Target, a HEAT repeat domain-containing protein from Eggerthellaceae (possibly one domain of it): MEEITKSGVRALVEAGDERALLALFDEDPSRVRRYLTRLTRAADDACRARAVVCFRTLSRERSAHMPEFFLEIVRRSLWEMNEEGGNVAWSAPEVAGAVIAGSPVRYGGFFSYLFHAAVDEPSFQPSLLAAFELVSAADPSLTRPFEEQARALREAL

Starting design, a 63-residue minibinder: MSILEKLELLKKRIKPDTAVAEFALEMTKYLIKKAEEYGEESVRKQKGLNFEGYLVEEYVFKQ

A model of the two together, with the target as the first chain:
Amino acid sequence: MEEITKSGVRALVEAGDERALLALFDEDPSRVRRYLTRLTRAADDACRARAVVCFRTLSRERSAHMPEFFLEIVRRSLWEMNEEGGNVAWSAPEVAGAVIAGSPVRYGGFFSYLFHAAVDEPSFQPSLLAAFELVSAADPSLTRPFEEQARALREAL
Amino acid sequence: MSILEKLELLKKRIKPDTAVAEFALEMTKYLIKKAEEYGEESVRKQKGLNFEGYLVEEYVFKQ
Repeated sequence: MEEITKSGVRALVEAGDERALLALFDEDPSRVRRYLTRLTRAADDACRARAVVCFRTLSRERSAHMPEFFLEIVRRSLWEMNEEGGNVAWSAPEVAGAVIAGSPVRYGGFFSYLFHAAVDEPSFQPSLLAAFELVSAADPSLTRPFEEQARALREAL
Repeated sequence: MSILEKLELLKKRIKPDTAVAEFALEMTKYLIKKAEEYGEESVRKQKGLNFEGYLVEEYVFKQ
């Protein structure tokens, strides 16, 4: 019986070991989700990007079995964008985007909400663009209505 | 229209027939309660939410 630890999850994320991460997720989905979320808030940009991709992998591989679990990740990420004070998770857009990109048929309806919620908030705009790229790669029909706005944002940043 | 009047209109128009519509209705009700308790300025620039751009376009124009 192996204990799932923060450092263990970080090591798998940094190694890109998706098979091992899925195995840990199957043992304790909530714990792996908590540790991945912490990594998306880390100062290390590469670590954040890898953790975001891990959310996409988990959504792609497990959302059919656990649709409510990943729905709650999307809902929570969107809700956190309305948190007051210093509690705001500036990476919330790309976590939601990663879950959508992993299963766009299931969660694609949230993309328009996500885009409108973040597009006029400068602090969320870099994360929104990351989410846009992930979702566009998975299902361009979800991002097509927003391509001109996304291009303008990229140029302004 | 005031921000509270726009939120009340949106609350009336949202049909919670999808997961995203259910979430939007829940958020709209929360923002109404917040605006009533703390004033409309408390929800005008709620982080990550552009009321006029988001709520109107998502539900008014998609009807």

The site is mostly helical. It includes the target's L71, R75, L78, W79 and N82 along one stretch and G109, F110, S112, Y113, H116 and A117 along another, with acidic E84, D120 and E121 in loops. The binder meets it with helix 2, helix 3 and the loop between them.

Every complex here is a model, and every binding outcome is predicted from such models, not measured. Each mutant is made from and compared with the best design so far, called the parent.

## Mutant 1: E36K and Q46R

Q: Up, down or flat: predicted binding after E36K and Q46R?

A: Down. Position 36, in helix 2, has no steady target contact as either residue. In the binder's loop, Q46 only grazes the target's N82, E83 and E84, whereas R46 hydrogen-bonds to N82. The binder shifts, and its L49 meets the target's Y113. These added contacts do not explain the decline, and both replacements are dropped.

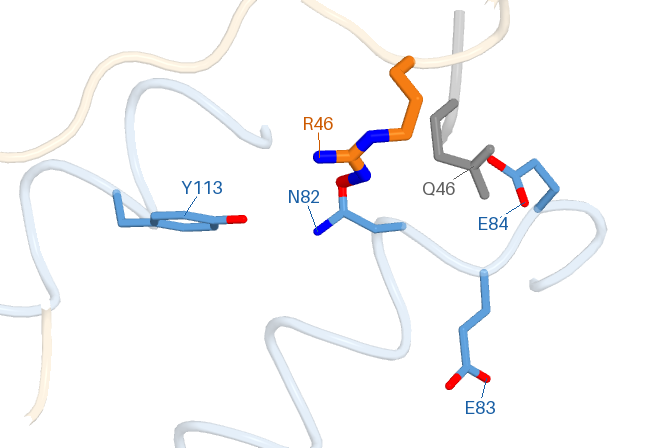
Q46R near the target's N82, E83, E84 and Y113, with the old side chain gray, the new one orange and target residues blue. Each close-up shows one of several predicted models, with close polar atoms joined by dashes; a bond that most other predictions lack is treated as absent in the text.

## Mutant 2: N50T and Y54A

Q: Claim: the N50T, Y54A mutant and the parent are predicted to bind about equally. True or false?

A: False; the mutant is predicted to bind worse. The loop residue N50 hydrogen-bonds to the target's D120, a link T50 does not keep. In helix 3, Y54 lies against the target's Y113 and H116, but the small alanine reaches only H116. Elsewhere, binder F51 and L55 pick up target N82 and Y113, while binder A19 and K34 lose target F110 and E84. Either replacement could be responsible.

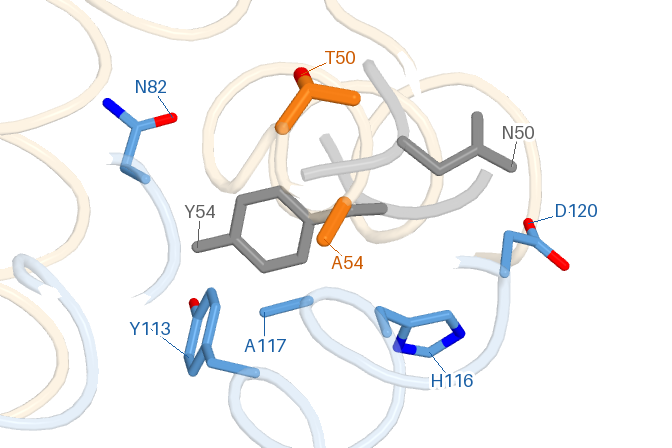
Y54A and N50T with the target's Y113, H116 and D120.

## Mutant 3: F23M and K34G

Q: True or false: with F23M and K34G, the binder is no longer expected to bind as well as the parent.

A: True; predicted binding is far weaker, and the mutant cannot be placed reliably on the target. In the parent's helix 2, F23 nestles among the target's R75, L78, W79, F110 and Y113, and K34 forms a salt bridge with the target's E84. Methionine lacks the flat ring, while glycine removes the charge and tends to loosen helices. Both may contribute.

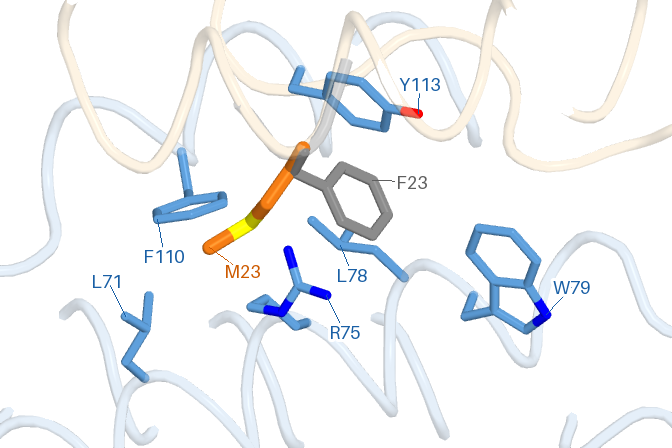
F23M, laid onto the parent's pose, among the target's R75, L78, W79, F110 and Y113.

## Mutant 4: E26G and E57Q

Q: Does predicted binding go up, go down or stay flat after E26G and E57Q?

A: It goes down. E26, in helix 2, forms a salt bridge with the target's R75, which glycine cannot do. E57, in helix 3, only brushes the target's H116, and Q57 makes no lasting contact. The lost bridge is the likelier cause, though the pair does not isolate it.

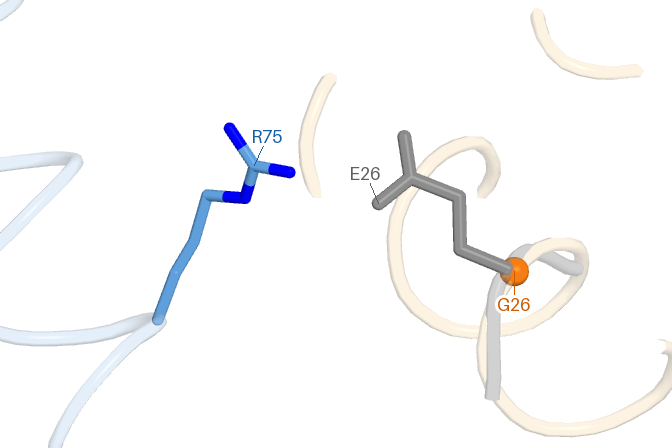
E26G beside the target's R75.

## Mutant 5: F23E and A24Q

Q: Claim: F23E with A24Q leaves predicted binding about the same. True or false?

A: False; the mutant is predicted to bind far worse, with no trustworthy binding arrangement. Glutamate brings a charge to the largely hydrophobic pocket that holds the binder's F23, and burying it would probably be costly even with the target's R75 nearby. Glutamine also adds bulk where A24 skims the target's Y113.

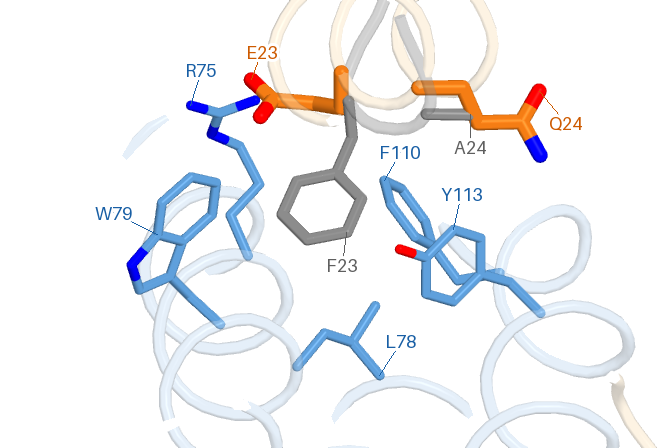
F23E and A24Q, laid onto the parent's pose, with the target's R75, L78, W79, F110 and Y113.

## Mutant 6: F23V

Q: True or false: with F23V, modelled binding falls short of the parent's.

A: True, and by a wide margin; the model finds no convincing placement. This time the binder's F23 is replaced alone. Valine is hydrophobic, but short and branched, and probably cannot span the pocket from the target's L78 and W79 to F110 and Y113. The position seems to need the right shape as well as a nonpolar surface.

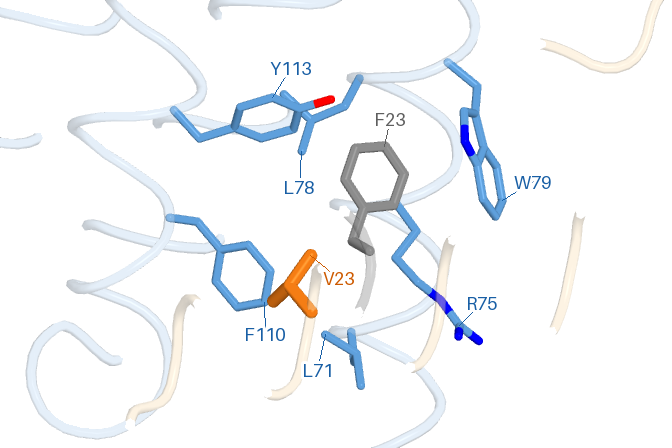
F23V among the target's L71, R75, L78, W79, F110 and Y113.

## Mutant 7: V20I

Q: Up, down or flat: predicted binding after V20I?

A: Down. V20, in helix 2, sits against the target's G109, F110 and Y113. Isoleucine keeps the two aromatic partners but loses G109. Glycine lets a neighbor come close to the target's backbone, so even one extra carbon may spoil a snug fit here.

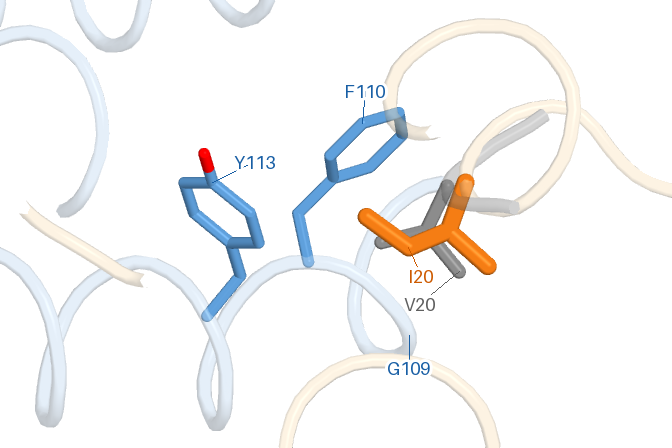
V20I against the target's G109, F110 and Y113.

## Mutant 8: V20L and F23D

Q: Claim: the V20L, F23D mutant is expected to bind about as well as the parent. True or false?

A: False; it is predicted to bind far worse, and its position on the target is uncertain. Leucine enlarges the side chain facing the target's G109, while aspartate puts a short, charged group where the binder's F23 ring was. Since F23V alone causes a large loss, F23D could be enough here, and leucine's share is unknown.

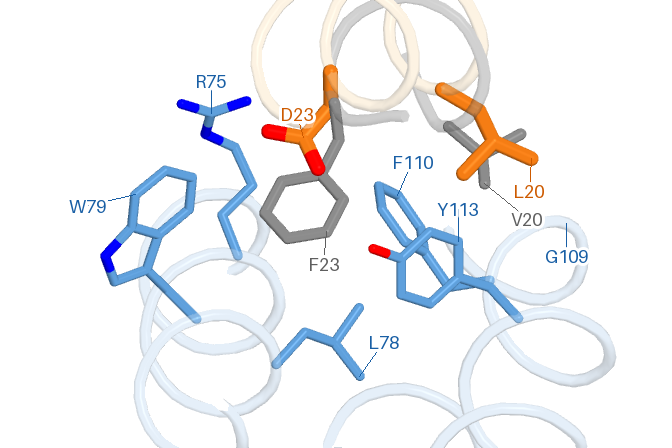
F23D and V20L, laid onto the parent's pose, with the target's L78, W79, G109, F110 and Y113.

## Mutant 9: N50K

Q: True or false: with N50K, the binder is no longer predicted to match the parent.

A: True; it is expected to bind less well. One might imagine lysine pairing with the target's acidic D120, the hydrogen-bond partner of N50. Instead, K50 lies along the target's H116 and hydrogen-bonds to it. In this parent, that appears to be an unfavorable trade.

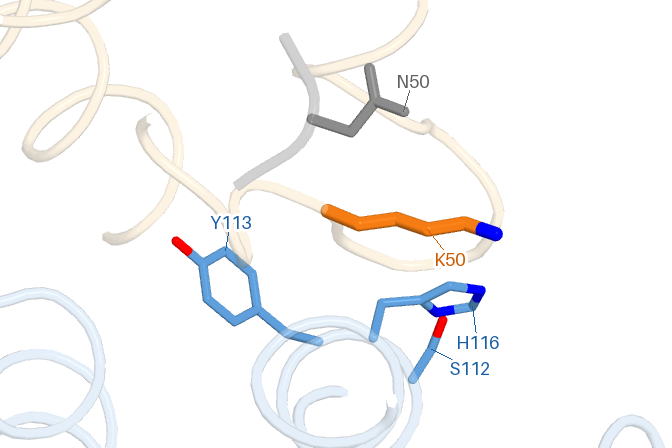
N50K near the target's S112, Y113 and H116, with the old binder laid onto the new pose.

## Mutant 10: E26R

Q: Is predicted binding up, down or flat after E26R?

A: Down, steeply, and no dependable complex emerges. The binder's E26 pairs with the target's R75, so arginine both removes a salt bridge and sets two positive charges face to face. Repulsion would explain why this costs more than the mutant carrying E26G, which has no charge there.

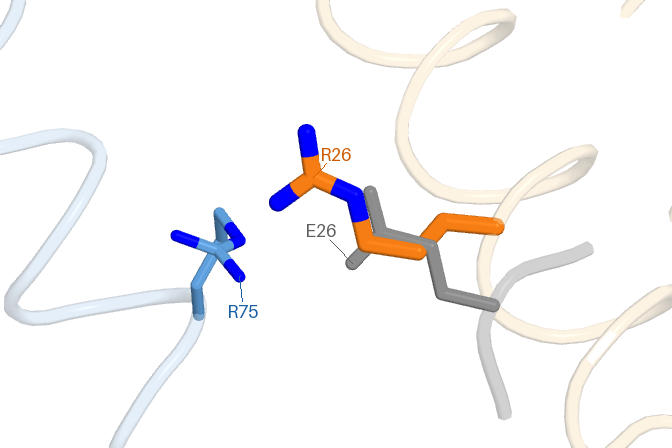
E26R beside the target's R75.

## Mutant 11: Y30W

Q: Claim: the Y30W mutant and the parent bind about equally in the model. True or false?

A: False; the mutant's predicted binding is worse. Y30, in helix 2, rests on the target's W79, and so does W30. The larger ring system finds no new partner and may fit less comfortably, but the contacts alone do not account for the difference.

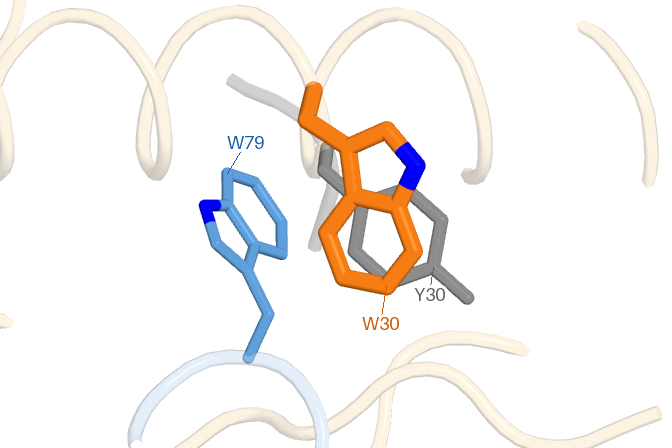
Y30W against the target's W79.

## Mutant 12: A24G and Y54W

Q: True or false: A24G and Y54W together weaken predicted binding.

A: True, greatly, and the mutant has no clear place on the target. Glycine removes the light touch of A24 on the target's Y113 and may destabilize helix 2. Tryptophan may be too bulky where the binder's Y54 meets the target's Y113 and H116. The two effects cannot be separated.

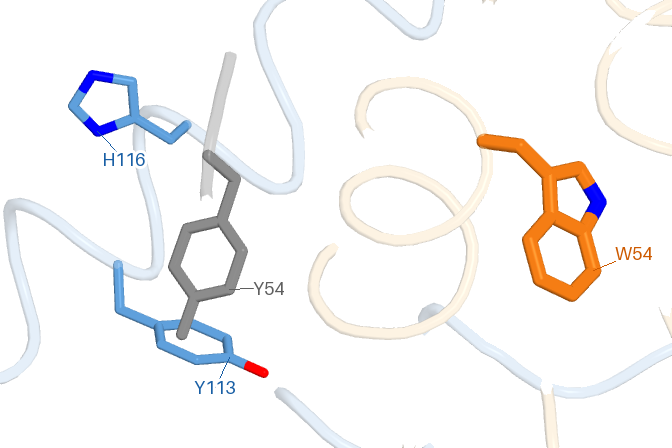
Y54W, laid onto the parent's pose, beside the target's Y113 and H116.

## Mutant 13: A35I

Q: Up, down or flat: predicted binding after A35I?

A: Up. Neither alanine nor isoleucine at this helix 2 position makes steady contact with the target. Yet the binder shifts, and its F51, in helix 3, now settles against the target's Y113, H116 and A117. The larger hydrophobic side chain may alter how the binder's own helices fit together, presenting F51 better. This mutant becomes the parent.

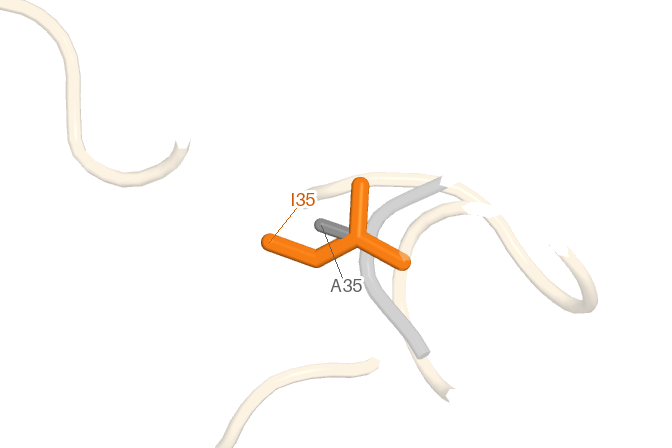
A35I, with no target residue close enough to be drawn.

## Mutant 14: N50D and Y59F

Q: Claim: adding N50D and Y59F leaves predicted binding about level with the new parent. True or false?

A: False; the mutant is predicted to bind better. In this parent, N50 only grazes the target's D120, so little is given up when D50 makes no steady contact. The neighboring binder residue L49 now rests against D120 and hydrogen-bonds to it through the backbone. In helix 3, Y59 just brushes the target's Y113, whereas F59 sits against it, perhaps more easily without a hydroxyl to accommodate. Neither replacement can take sole credit, and both are carried forward with A35I.

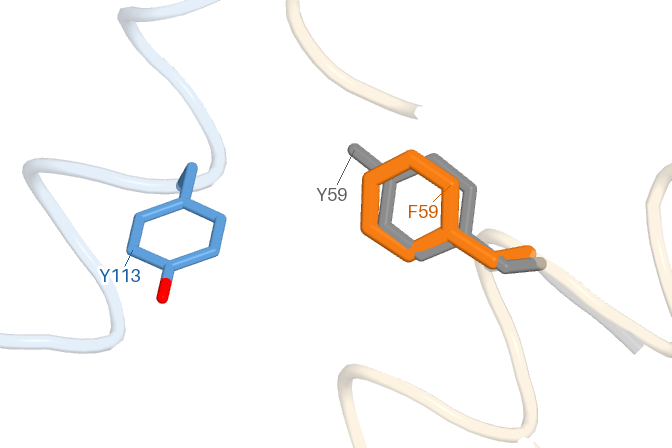
Y59F beside the target's Y113.

## Mutant 15: F23Y and G48T

Q: True or false: with F23Y and G48T, the binder is no longer expected to bind as well as the parent.

A: True; it is predicted to bind far less well. Y23 retains the target's R75, L78, W79 and F110 and hydrogen-bonds to the W79 backbone, but loses Y113. In the loop, T48 gives up the faint contact of G48 with the target's D120. The binder shifts, its K34 loses the bridge to target E84, and its L49 leaves D120. The added hydroxyl may displace the ring, or threonine may strain a loop shape that glycine allows.

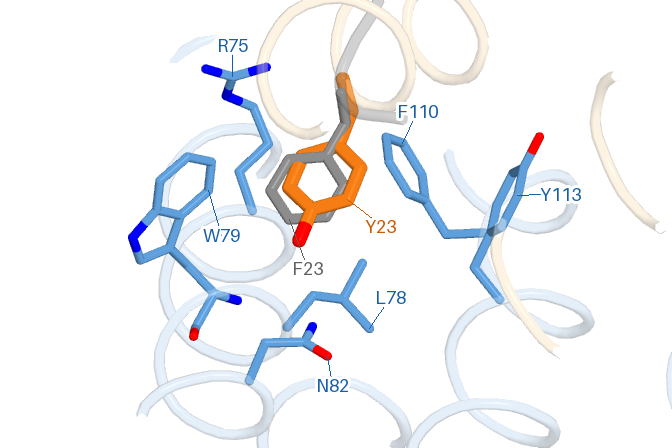
F23Y among the target's R75, L78, W79, N82, F110 and Y113.

## Mutant 16: F23M and E26K

Q: Which way does predicted binding move after F23M and E26K: up, down or flat?

A: Far down, with no credible docking arrangement. Methionine again takes the aromatic ring out of the target's pocket, and lysine puts a positive charge opposite the target's R75. Either could suffice, judging from F23V and E26R.

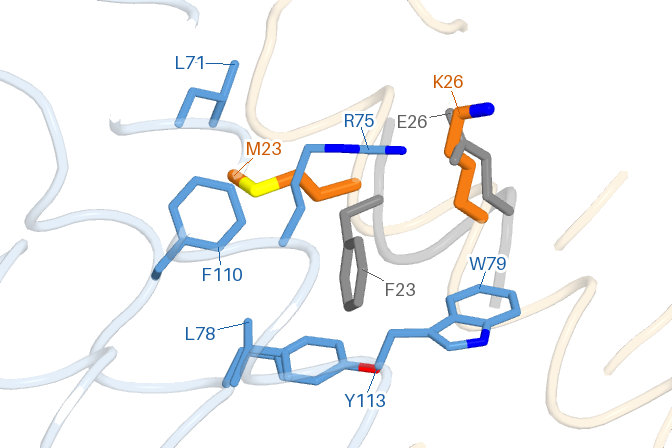
F23M and E26K, laid onto the parent's pose, with the target's R75, L78, W79, F110 and Y113.

## Mutant 17: G48K and Y54S

Q: Claim: the G48K, Y54S mutant and the parent are predicted to bind about equally. True or false?

A: False; the mutant is predicted to bind far worse. In the parent, Y54 lies against the target's Y113 and H116 and hydrogen-bonds to S112 and the Y113 backbone. Serine keeps a hydroxyl but none of these contacts, presumably for lack of reach. K48 trades a light touch on the target's D120 for glancing ones on M81, N82, A117 and E121. As the binder shifts, its V20 loses target Y113, K34 loses the E84 bridge, and L49 loses its hydrogen bond to D120. Either replacement may be to blame.

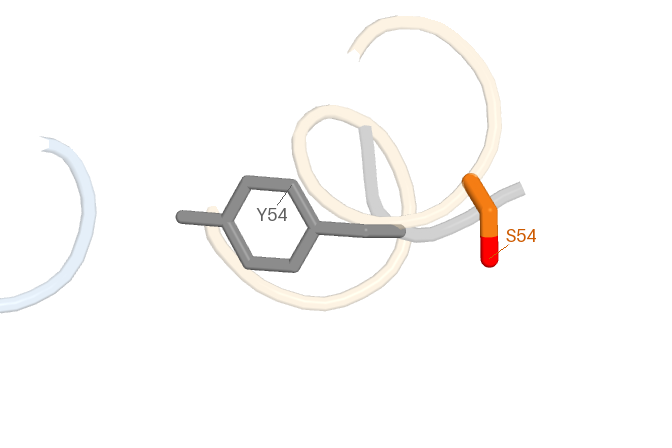
Y54S, with the old binder laid onto the new pose and no target residue close enough to be drawn.

## What this target wants

The best design is mutant 14, carrying A35I, N50D and Y59F. It is predicted to bind far better than the starting design, and its interface is modelled with confidence.

Final sequence: MSILEKLELLKKRIKPDTAVAEFALEMTKYLIKKIEEYGEESVRKQKGLDFEGYLVEEFVFKQ

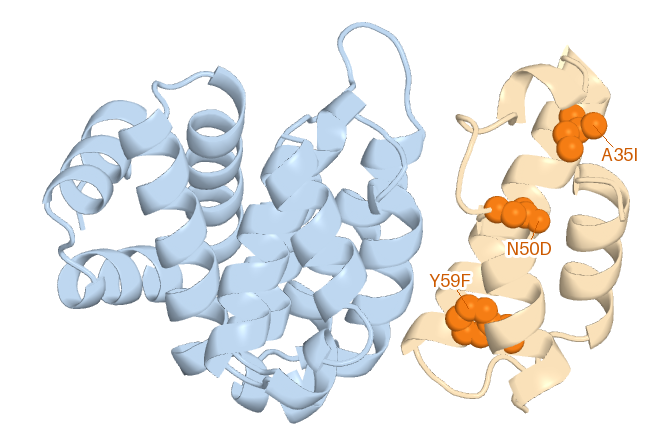
The whole final complex, with the target pale blue, the binder pale orange and the side chains that differ from the start as orange spheres.

On binder helix 2, the predictions favor phenylalanine at 23, filling the pocket of target R75, L78, W79, F110 and Y113. Every mutant that replaces it fares far worse, though only valine is tested alone. They also favor a compact valine at 20 against target G109, tyrosine over tryptophan at 30 against target W79, and an acid at 26 facing target R75. Binder A19, M27 and K34 complete this face, meeting target L71 and F110, W79 and N82, and E84, respectively.

On helix 3, the predictions favor aromatic and hydrophobic side chains gathered around the target's Y113: F51, Y54, L55 and F59. The binder's loop adds L49 against target D120, and isoleucine at 35 appears to help indirectly.

The changes to avoid, on these predictions, are losing the phenylalanine at 23, placing a positive charge opposite target R75, and adding bulk at 20 or 30. Binder G48 and Y54 are also best kept, although they are only ever replaced alongside another residue. A new hydrogen bond is not enough to recommend a replacement, since the mutants carrying R46, K50 and Y23 each make one and are all predicted to bind worse.